Substitutions in a minibinder designed against a Staphylococcaceae HNH endonuclease

Target, an HNH endonuclease from Staphylococcaceae (possibly a single domain): MQIKKRCNKQGCREFVEDVSQAYCEEHKGHTNKQYNQFRETYNKEYVSFYKSTAWRKKRKQALRRDEYICRRCKDEFGLITIATLVDHIQPSKIAWELRLDIDNLQAMCDECHAIKTAEDKIKYNL

Starting binder, 63 residues: DDDDDALAILVKVFYLFVKQIIKRLSKSDDKEYREYYYKQAAKNFEKLLKVILNDDDRDRDYQ

A model of the two together, with the target as the first chain:
Amino acid sequence: MQIKKRCNKQGCREFVEDVSQAYCEEHKGHTNKQYNQFRETYNKEYVSFYKSTAWRKKRKQALRRDEYICRRCKDEFGLITIATLVDHIQPSKIAWELRLDIDNLQAMCDECHAIKTAEDKIKYNL
Amino acid sequence: DDDDDALAILVKVFYLFVKQIIKRLSKSDDKEYREYYYKQAAKNFEKLLKVILNDDDRDRDYQ
């Protein structure tokens, strides 16, 4: 699934090229209430996913495949570091359809995850 | 069954992790340095047990 920023006016189908803008040119005066409702709904879907049984099962599968060892520490530095989370290689916000694909998941420690998160922000303009 | 697989993984990871710690600590006679790493090893093992037992769902890829 390709993520694009849409105009936040309910019912508007225009996309906004400038991600700093909440609305297209026709709807610049739209109220923050409707924008906040959109953001709340979007955030609920992502939060619900990470609480889901499907995610919990896939997370465990990925951790067991990677033997609870941070994949990046092992592959890049030859270090055994305990993985504390499962990272989406392509972030779920970028590749929603791959959110349960085991090949898009990797076990990771907090430190490597923070580094990858910063790298992803640059790579995907997040 | 899944419990047996989890135990086997725990034993393997514990072995590898301890082996790495022993190797690192054998390079130093500094008692304060060794004590620090023993404490960090204990905290890391506790984290591993929590992850295996699903006590902490802190997978926050959604940020």

The target site comprised a helical region including Tyr46, Tyr50, Trp55, Arg59 and Arg64, the loop residues Glu67 to Ile69, a stretch from Gly78 to Val86, and a patch around Asp110 and Glu111. The binder had two helices and a C-terminal tail, and at the outset it could not be placed reliably on the target. All structures and binding effects were computed, not measured. Each variant was made from, and compared with, the best design up to that point, called the working design.

R60I left the prediction essentially unchanged. It replaced a positive side chain in the binder's tail with a branched hydrophobic one, but neither version settled into a dependable binding mode. The starting sequence remained the working design.

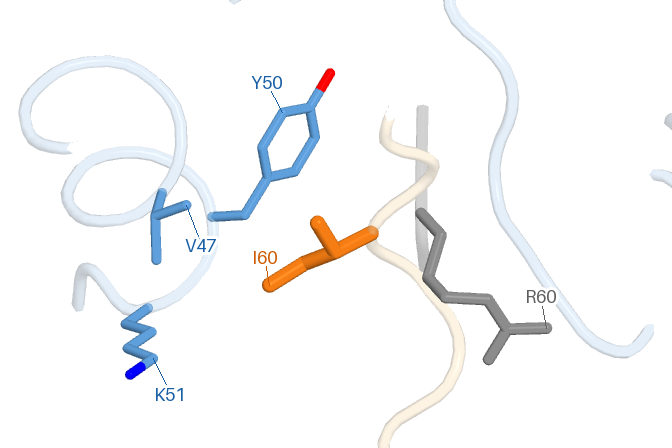
R60I near target Val47, Tyr50 and Lys51, with the old side chain in gray, the new one in orange and target residues in blue. Dashes in these pictures mark polar contacts in a single prediction; some don't hold up in repeat predictions, and the text doesn't count them.

I9M/K12R produced a large predicted gain and became the working design. The binder now had a defined position, in which Met9 of its first helix packed against target Arg64 and Tyr68, and its Arg12 formed a salt bridge with target Glu67. Flexible methionine may fit this surface better than branched isoleucine, and arginine offers a carboxylate more hydrogen-bonding options than lysine does. The two contributions could not be separated.

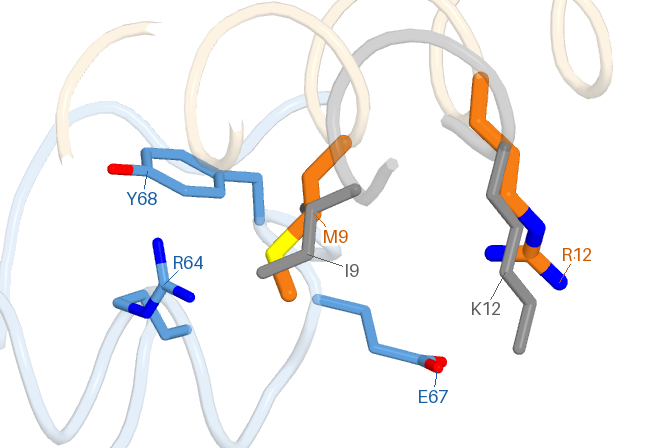
I9M/K12R with target Arg64, Glu67 and Tyr68.

R24L scored below the working design and was dropped. Arg24, in the binder's first helix, had only grazed target Leu79, and leucine found no stable partner. On the binder's second helix, Lys47 lost its packing on target Thr81 and Ile82, and Lys50 lost its salt bridge to target Asp110. These changes suggested a shift in how the binder sat, although the faint original contact did not explain it.

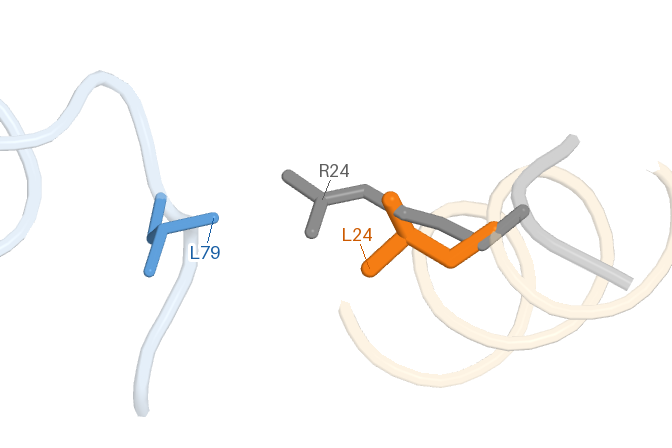
R24L with target Leu79.

With D2Y/K47I, the modelled interface deteriorated sharply, and the pair was rejected. Binder Asp2, at the start of the first helix, had paired with target Arg64, while binder Lys47 had lain across target Thr81, Ile82 and Thr84 and formed a salt bridge with Glu111. Neither replacement could supply the missing charge, and the variant had no reliable placement. Either substitution could have been responsible.

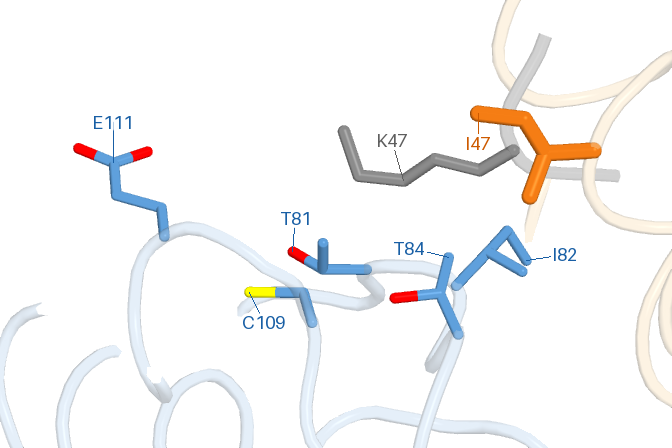
K47I with target Thr81, Ile82, Thr84, Cys109 and Glu111.

D2E/D59F underperformed in silico and was not kept. At binder position 2, the salt bridge to target Arg64 gave way to a hydrogen bond from the binder's backbone. In the tail, Asp59 had lightly brushed target Trp55 and Arg59, whereas phenylalanine made no lasting contact. Binder Ala6 also came away from target Tyr68. The cost could not be assigned to one substitution.

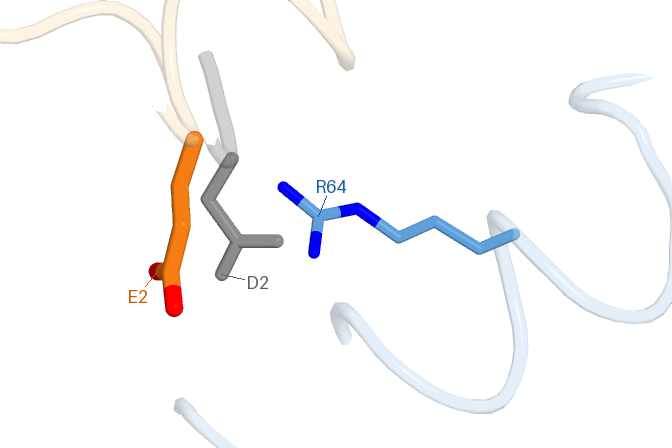
D2E with target Arg64.

D2N/R12I was expected to hurt binding severely and was discarded. It removed the charges with which binder Asp2 and Arg12 had engaged target Arg64 and Glu67, and the binding mode became uncertain. These salt bridges may have helped to position the first helix, though their individual importance was unresolved.

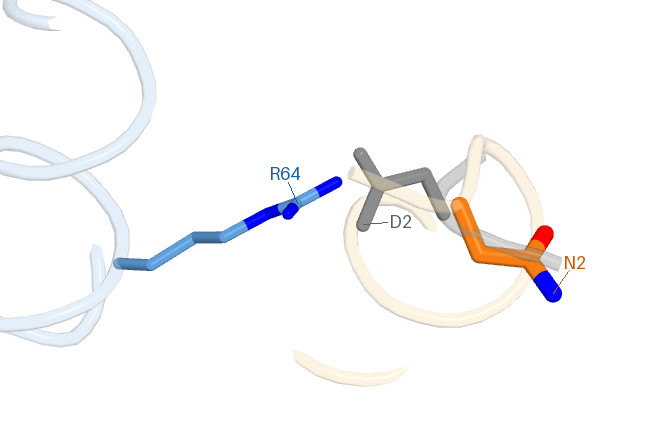
D2N with target Arg64.

F14Y gave a predicted loss, so phenylalanine was retained. Both rings packed against target Ile82 from the binder's first helix. With tyrosine, however, binder Asn44 and Lys47 lost their contacts with Ile82, and Lys47 also left target Thr81. The added hydroxyl may have been hard to accommodate where both binder helices met this hydrophobic side chain.

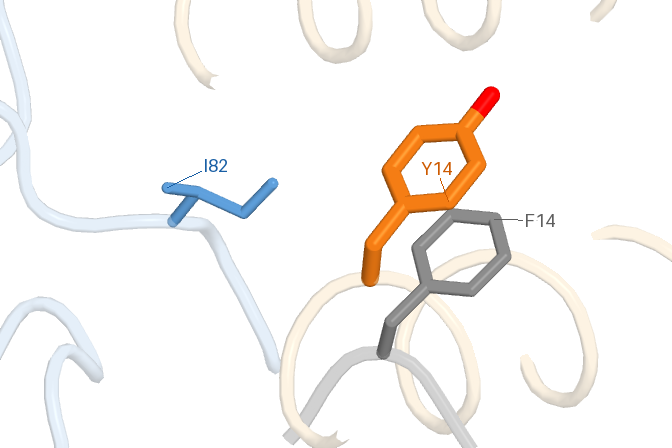
F14Y with target Ile82.

K50L/D61E scored far below the working design and was set aside. Lys50, on the binder's second helix, had formed a salt bridge with target Asp110. Asp61, in its tail, had packed against target Tyr50 and His88 and hydrogen-bonded to His88 and, through its own backbone, to Tyr46, while lying near the like-charged Asp87. The variant could not be positioned with confidence, which might reflect the lost charge, a poor fit of the longer glutamate, or both.

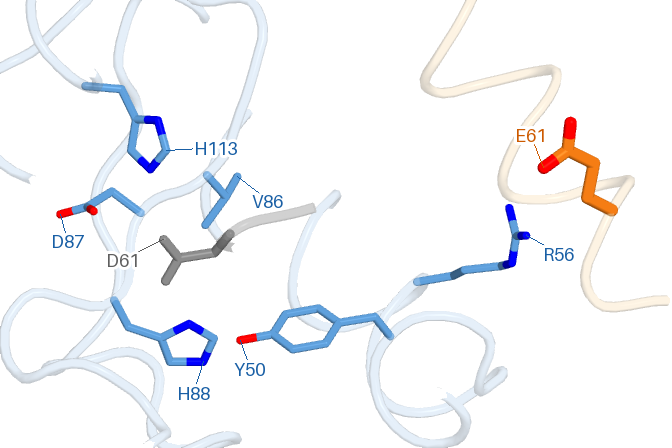
D61E, with the variant laid onto the earlier design's pose, beside target Tyr50, Arg56, Val86, Asp87, His88 and His113.

For L10Y/R12K, the predicted loss was large, and the working design stood. Binder Lys12 preserved the salt bridge to target Glu67, but Tyr10 did not reproduce the packing of Leu10 on target Tyr68. Binder Ala6 and Val13 also lost Tyr68, and Val13 lost target Ile69. New contacts, including binder Met9 on target Glu67 and binder Ile52 on Tyr68, did not compensate. The bulkier ring may have displaced the first helix, but an effect of lysine could not be excluded.

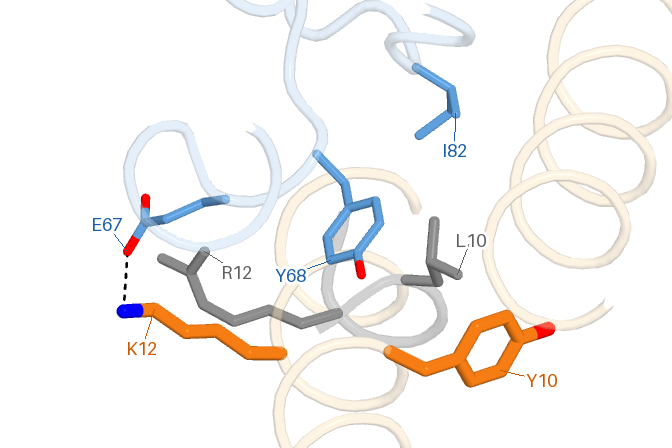
L10Y/R12K with target Glu67, Tyr68 and Ile82.

Q40R/D57M caused the modelled interface to deteriorate greatly and was not adopted. Gln40, in the binder's second helix, had made no consistent contact. Asp57, in the tail, had rested against target Arg56 and Arg59 and formed a salt bridge with the latter. Both substitutions made the binder more positive, which may have been unfavorable near these arginines, and no dependable binding mode remained.

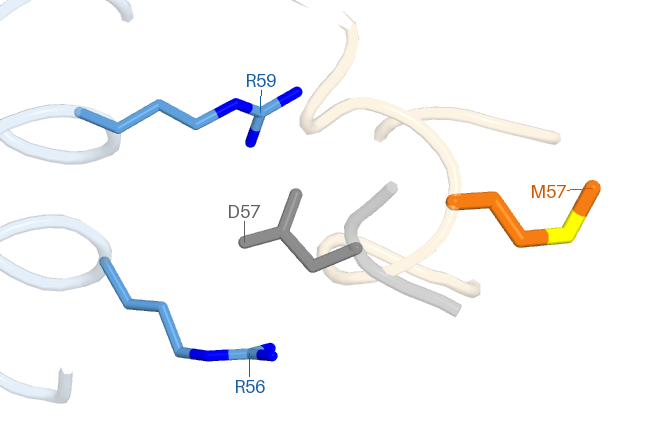
D57M with target Arg56 and Arg59.

A6S/Q20R underperformed by a wide margin in silico and was dropped. Within the binder's first helix, Ala6 had packed on target Tyr68, while Gln20 had packed on target Leu79 and Ile80 and hydrogen-bonded to the Ile80 backbone. The variant's position was uncertain. A hydroxyl against the aromatic ring, or a longer, charged side chain in place of the amide, could each have disturbed the fit.

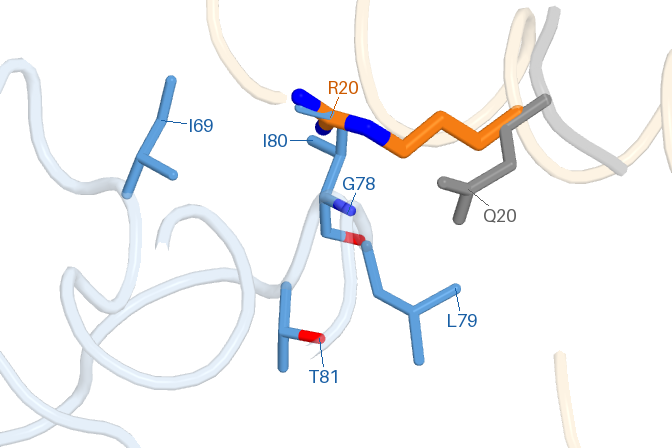
Q20R, with the variant laid onto the earlier design's pose, beside target Ile69, Gly78, Leu79, Ile80 and Thr81.

A6R/R24E also brought a large predicted loss and was rejected. It put a long, positive side chain where binder Ala6 had met target Tyr68, near target Arg64, and reversed the charge of binder Arg24 beside target Leu79. No reliable placement was found. Both replacements of Ala6 were consistent with a preference for a small nonpolar residue, but neither was tested alone.

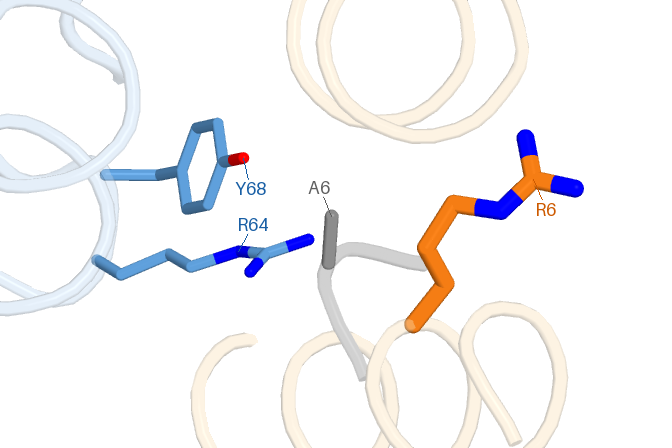
A6R with target Arg64 and Tyr68.

D57M on its own scored below the working design and was not retained. Methionine lost the contacts of binder Asp57 with target Arg56 and Arg59 and gained none that persisted. Farther away, binder Ala6 left target Tyr68, and binder Lys47 left target Thr81 and Ile82. An acidic side chain therefore appeared useful here. The decline was milder than with Q40R/D57M, implying that Q40R had added to that loss.

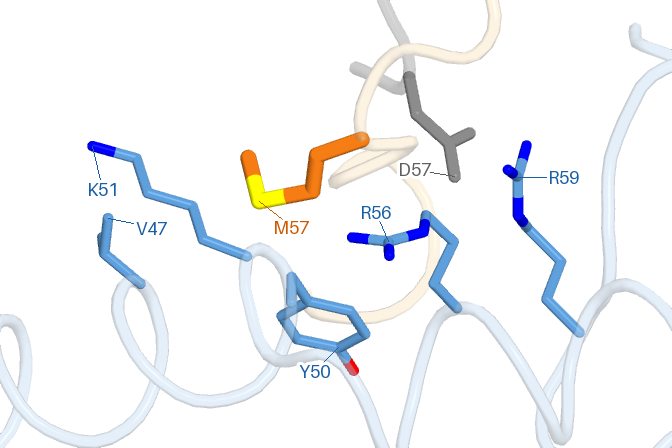
D57M with target Val47, Tyr50, Lys51, Arg56 and Arg59.

L10P/Q20F was expected to hurt binding greatly and was discarded. The binder lost its defined position, in which Leu10 had packed on target Tyr68 and Gln20 had bonded to the backbone of target Ile80. Proline tends to disrupt a helix, and phenylalanine lacks glutamine's hydrogen-bonding amide. Either change was a plausible cause.

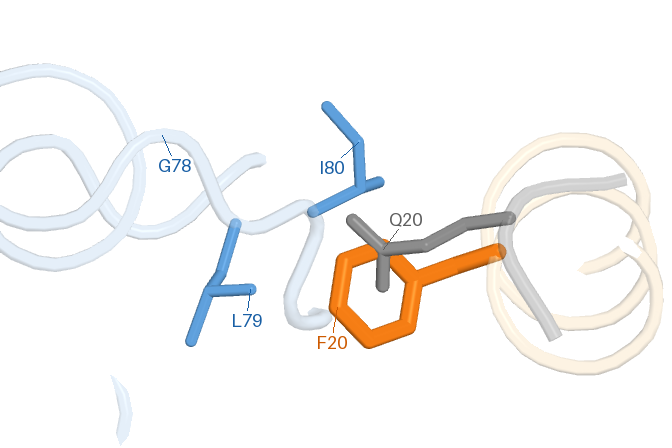
Q20F, with the variant laid onto the earlier design's pose, beside target Gly78, Leu79 and Ile80.

K47R improved the modelled interface and was carried into the working design. Like lysine, binder Arg47 packed on target Thr81, Ile82 and Thr84 and paired with Glu111, but it also reached Cys109 and formed a salt bridge with Asp110, which binder Lys50 relinquished. Binder Gln20 and Arg24 gained hydrogen bonds to the backbone of target Gly78, and binder Lys43 came against target Glu111. The broad guanidinium group probably suited the adjacent carboxylates better than lysine's compact amino group did.

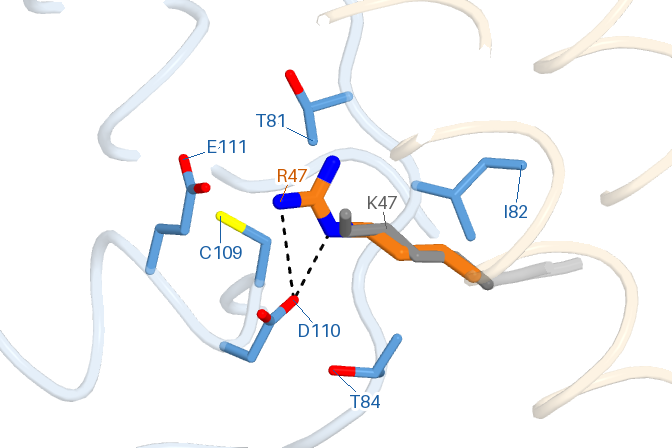
K47R with target Thr81, Ile82, Thr84, Cys109, Asp110 and Glu111.

D56K/D59E scored level with the working design, which was left unchanged. In the binder's tail, Asp56 had only skimmed target Arg56, and lysine had no regular partner. Binder Asp59 had by now formed a salt bridge with target Arg59, whereas glutamate made only glancing contact with Arg59 and Thr84. That salt bridge thus seemed dispensable, unless the two substitutions offset each other.

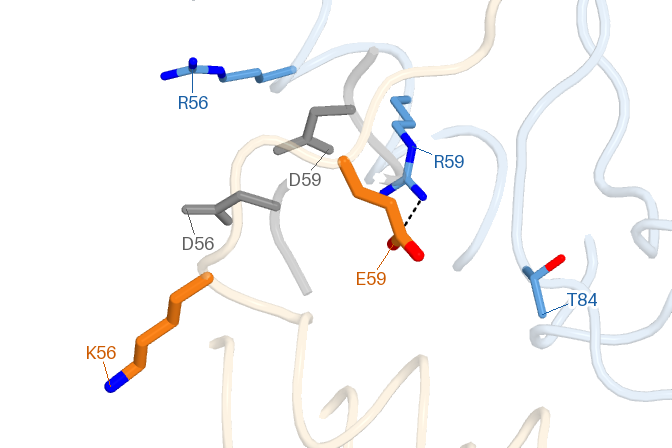
D56K/D59E with target Arg56, Arg59 and Thr84.

R47K/Q63M led to a large predicted loss and was not kept. Restoring lysine at binder position 47 removed its contacts with target Cys109 and Asp110, and the hydrogen bonds to target Gly78 disappeared. At the binder's C-terminus, Met63 packed on target Lys93, replacing a hydrogen bond from the Gln63 backbone to target Ser92. New contacts of the tail with target Trp55 and Tyr50 did not make up the difference. The decline exceeded the earlier gain from K47R, suggesting that Q63M also contributed.

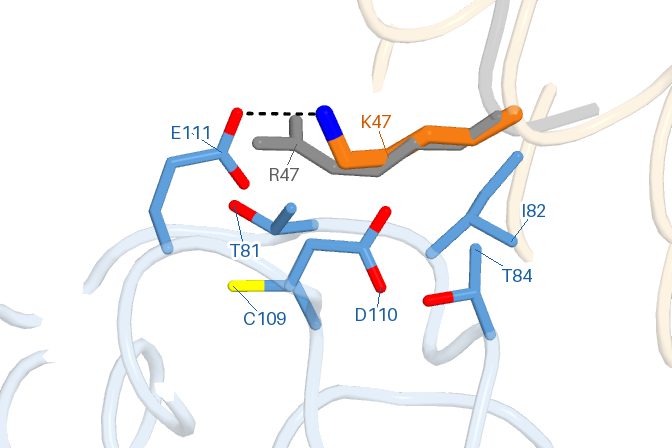
R47K with target Thr81, Ile82, Thr84, Cys109, Asp110 and Glu111.

D2E/V13A outperformed the working design in silico and replaced it. Binder Asp2 had been packing on target Arg64 and bonding to it through the backbone, whereas Glu2 made only marginal contact. Binder Val13 had touched target Tyr68, Ile69 and Ile82, but alanine kept only Ile69, and binder Leu48 also left Ile82. These reduced contacts did not explain the gain. Alanine favors helix formation and might have let the first helix sit more comfortably, but neither substitution was tested alone.

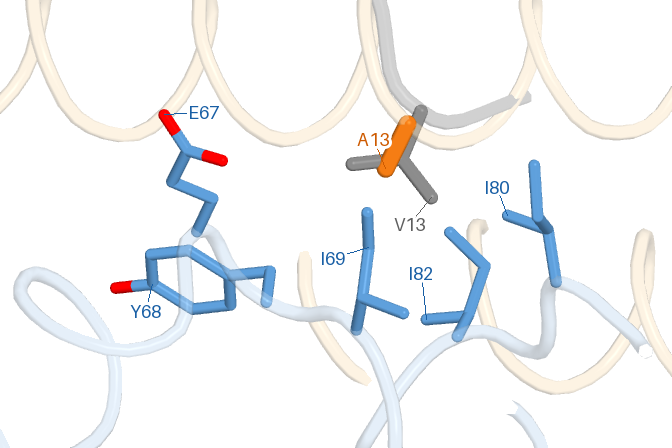
V13A with target Glu67, Tyr68, Ile69, Ile80 and Ile82.

With N44H, the modelled interface deteriorated markedly, and asparagine was retained. Asn44, on the binder's second helix, had packed on target Thr81 and Ile82 and hydrogen-bonded to the Ile82 backbone. Histidine kept only the packing on Ile82. Binder Leu16 lost target Ile80, binder Gln20 lost its bond to target Gly78, and binder Ala13 moved from target Ile69 to Tyr68. The larger ring probably could not match the amide's hydrogen-bond geometry and unsettled the neighboring helix.

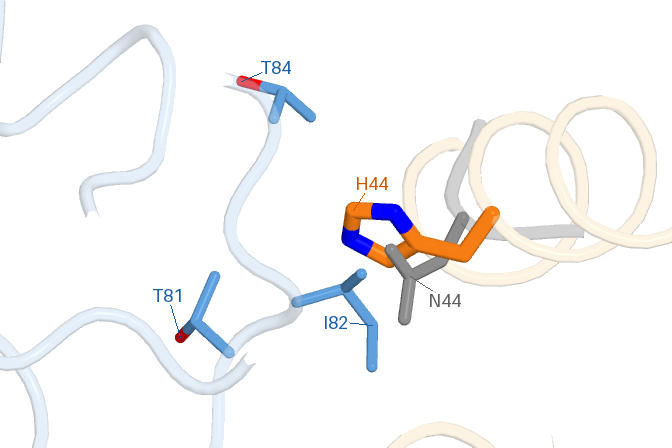
N44H, with the old binder laid onto the new pose, beside target Thr81, Ile82 and Thr84.

The best design overall carried D2E/I9M/K12R/V13A/K47R. It scored far above the starting binder, and its interface was predicted with confidence.

Final binder: DEDDDALAMLVRAFYLFVKQIIKRLSKSDDKEYREYYYKQAAKNFERLLKVILNDDDRDRDYQ

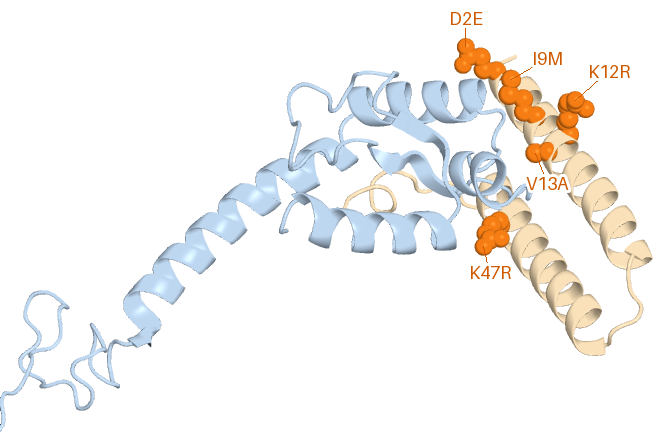
The whole final complex, with the target in pale blue, the binder in pale orange and the side chains that differ from the start as orange spheres.

The predictions favored a largely nonpolar face on the binder's first helix. Ala6, Met9 and Leu10 covered target Tyr68, Ala13 met Ile69, Phe14 met Ile82, and Leu16 and Phe17 met Ile80. Beside this face, binder Asp5 paired with target Arg64. The exposed backbone of target Gly78, Ile80 and Ile82 was served by hydrogen bonds from binder Gln20, Arg24 and Asn44, with the small amide at position 44 appearing especially important.

At target Asp110 and Glu111, the predictions favored positive charge, above all arginine at binder position 47, accompanied by Lys43. Near target Arg59 they favored acidic residues in the tail, where binder Asp61 formed the final salt bridge and Tyr62 packed on target Tyr46 and Tyr50. Binder Arg12 and Asp57 appeared worth keeping, although neither held a steady contact in the final model.

The single substitutions to avoid, according to the predictions, were F14Y, R24L, N44H and D57M. Larger or more polar residues at binder positions 6 and 10, proline in the first helix and replacement of Gln20 were also disfavored, but that evidence came only from paired substitutions.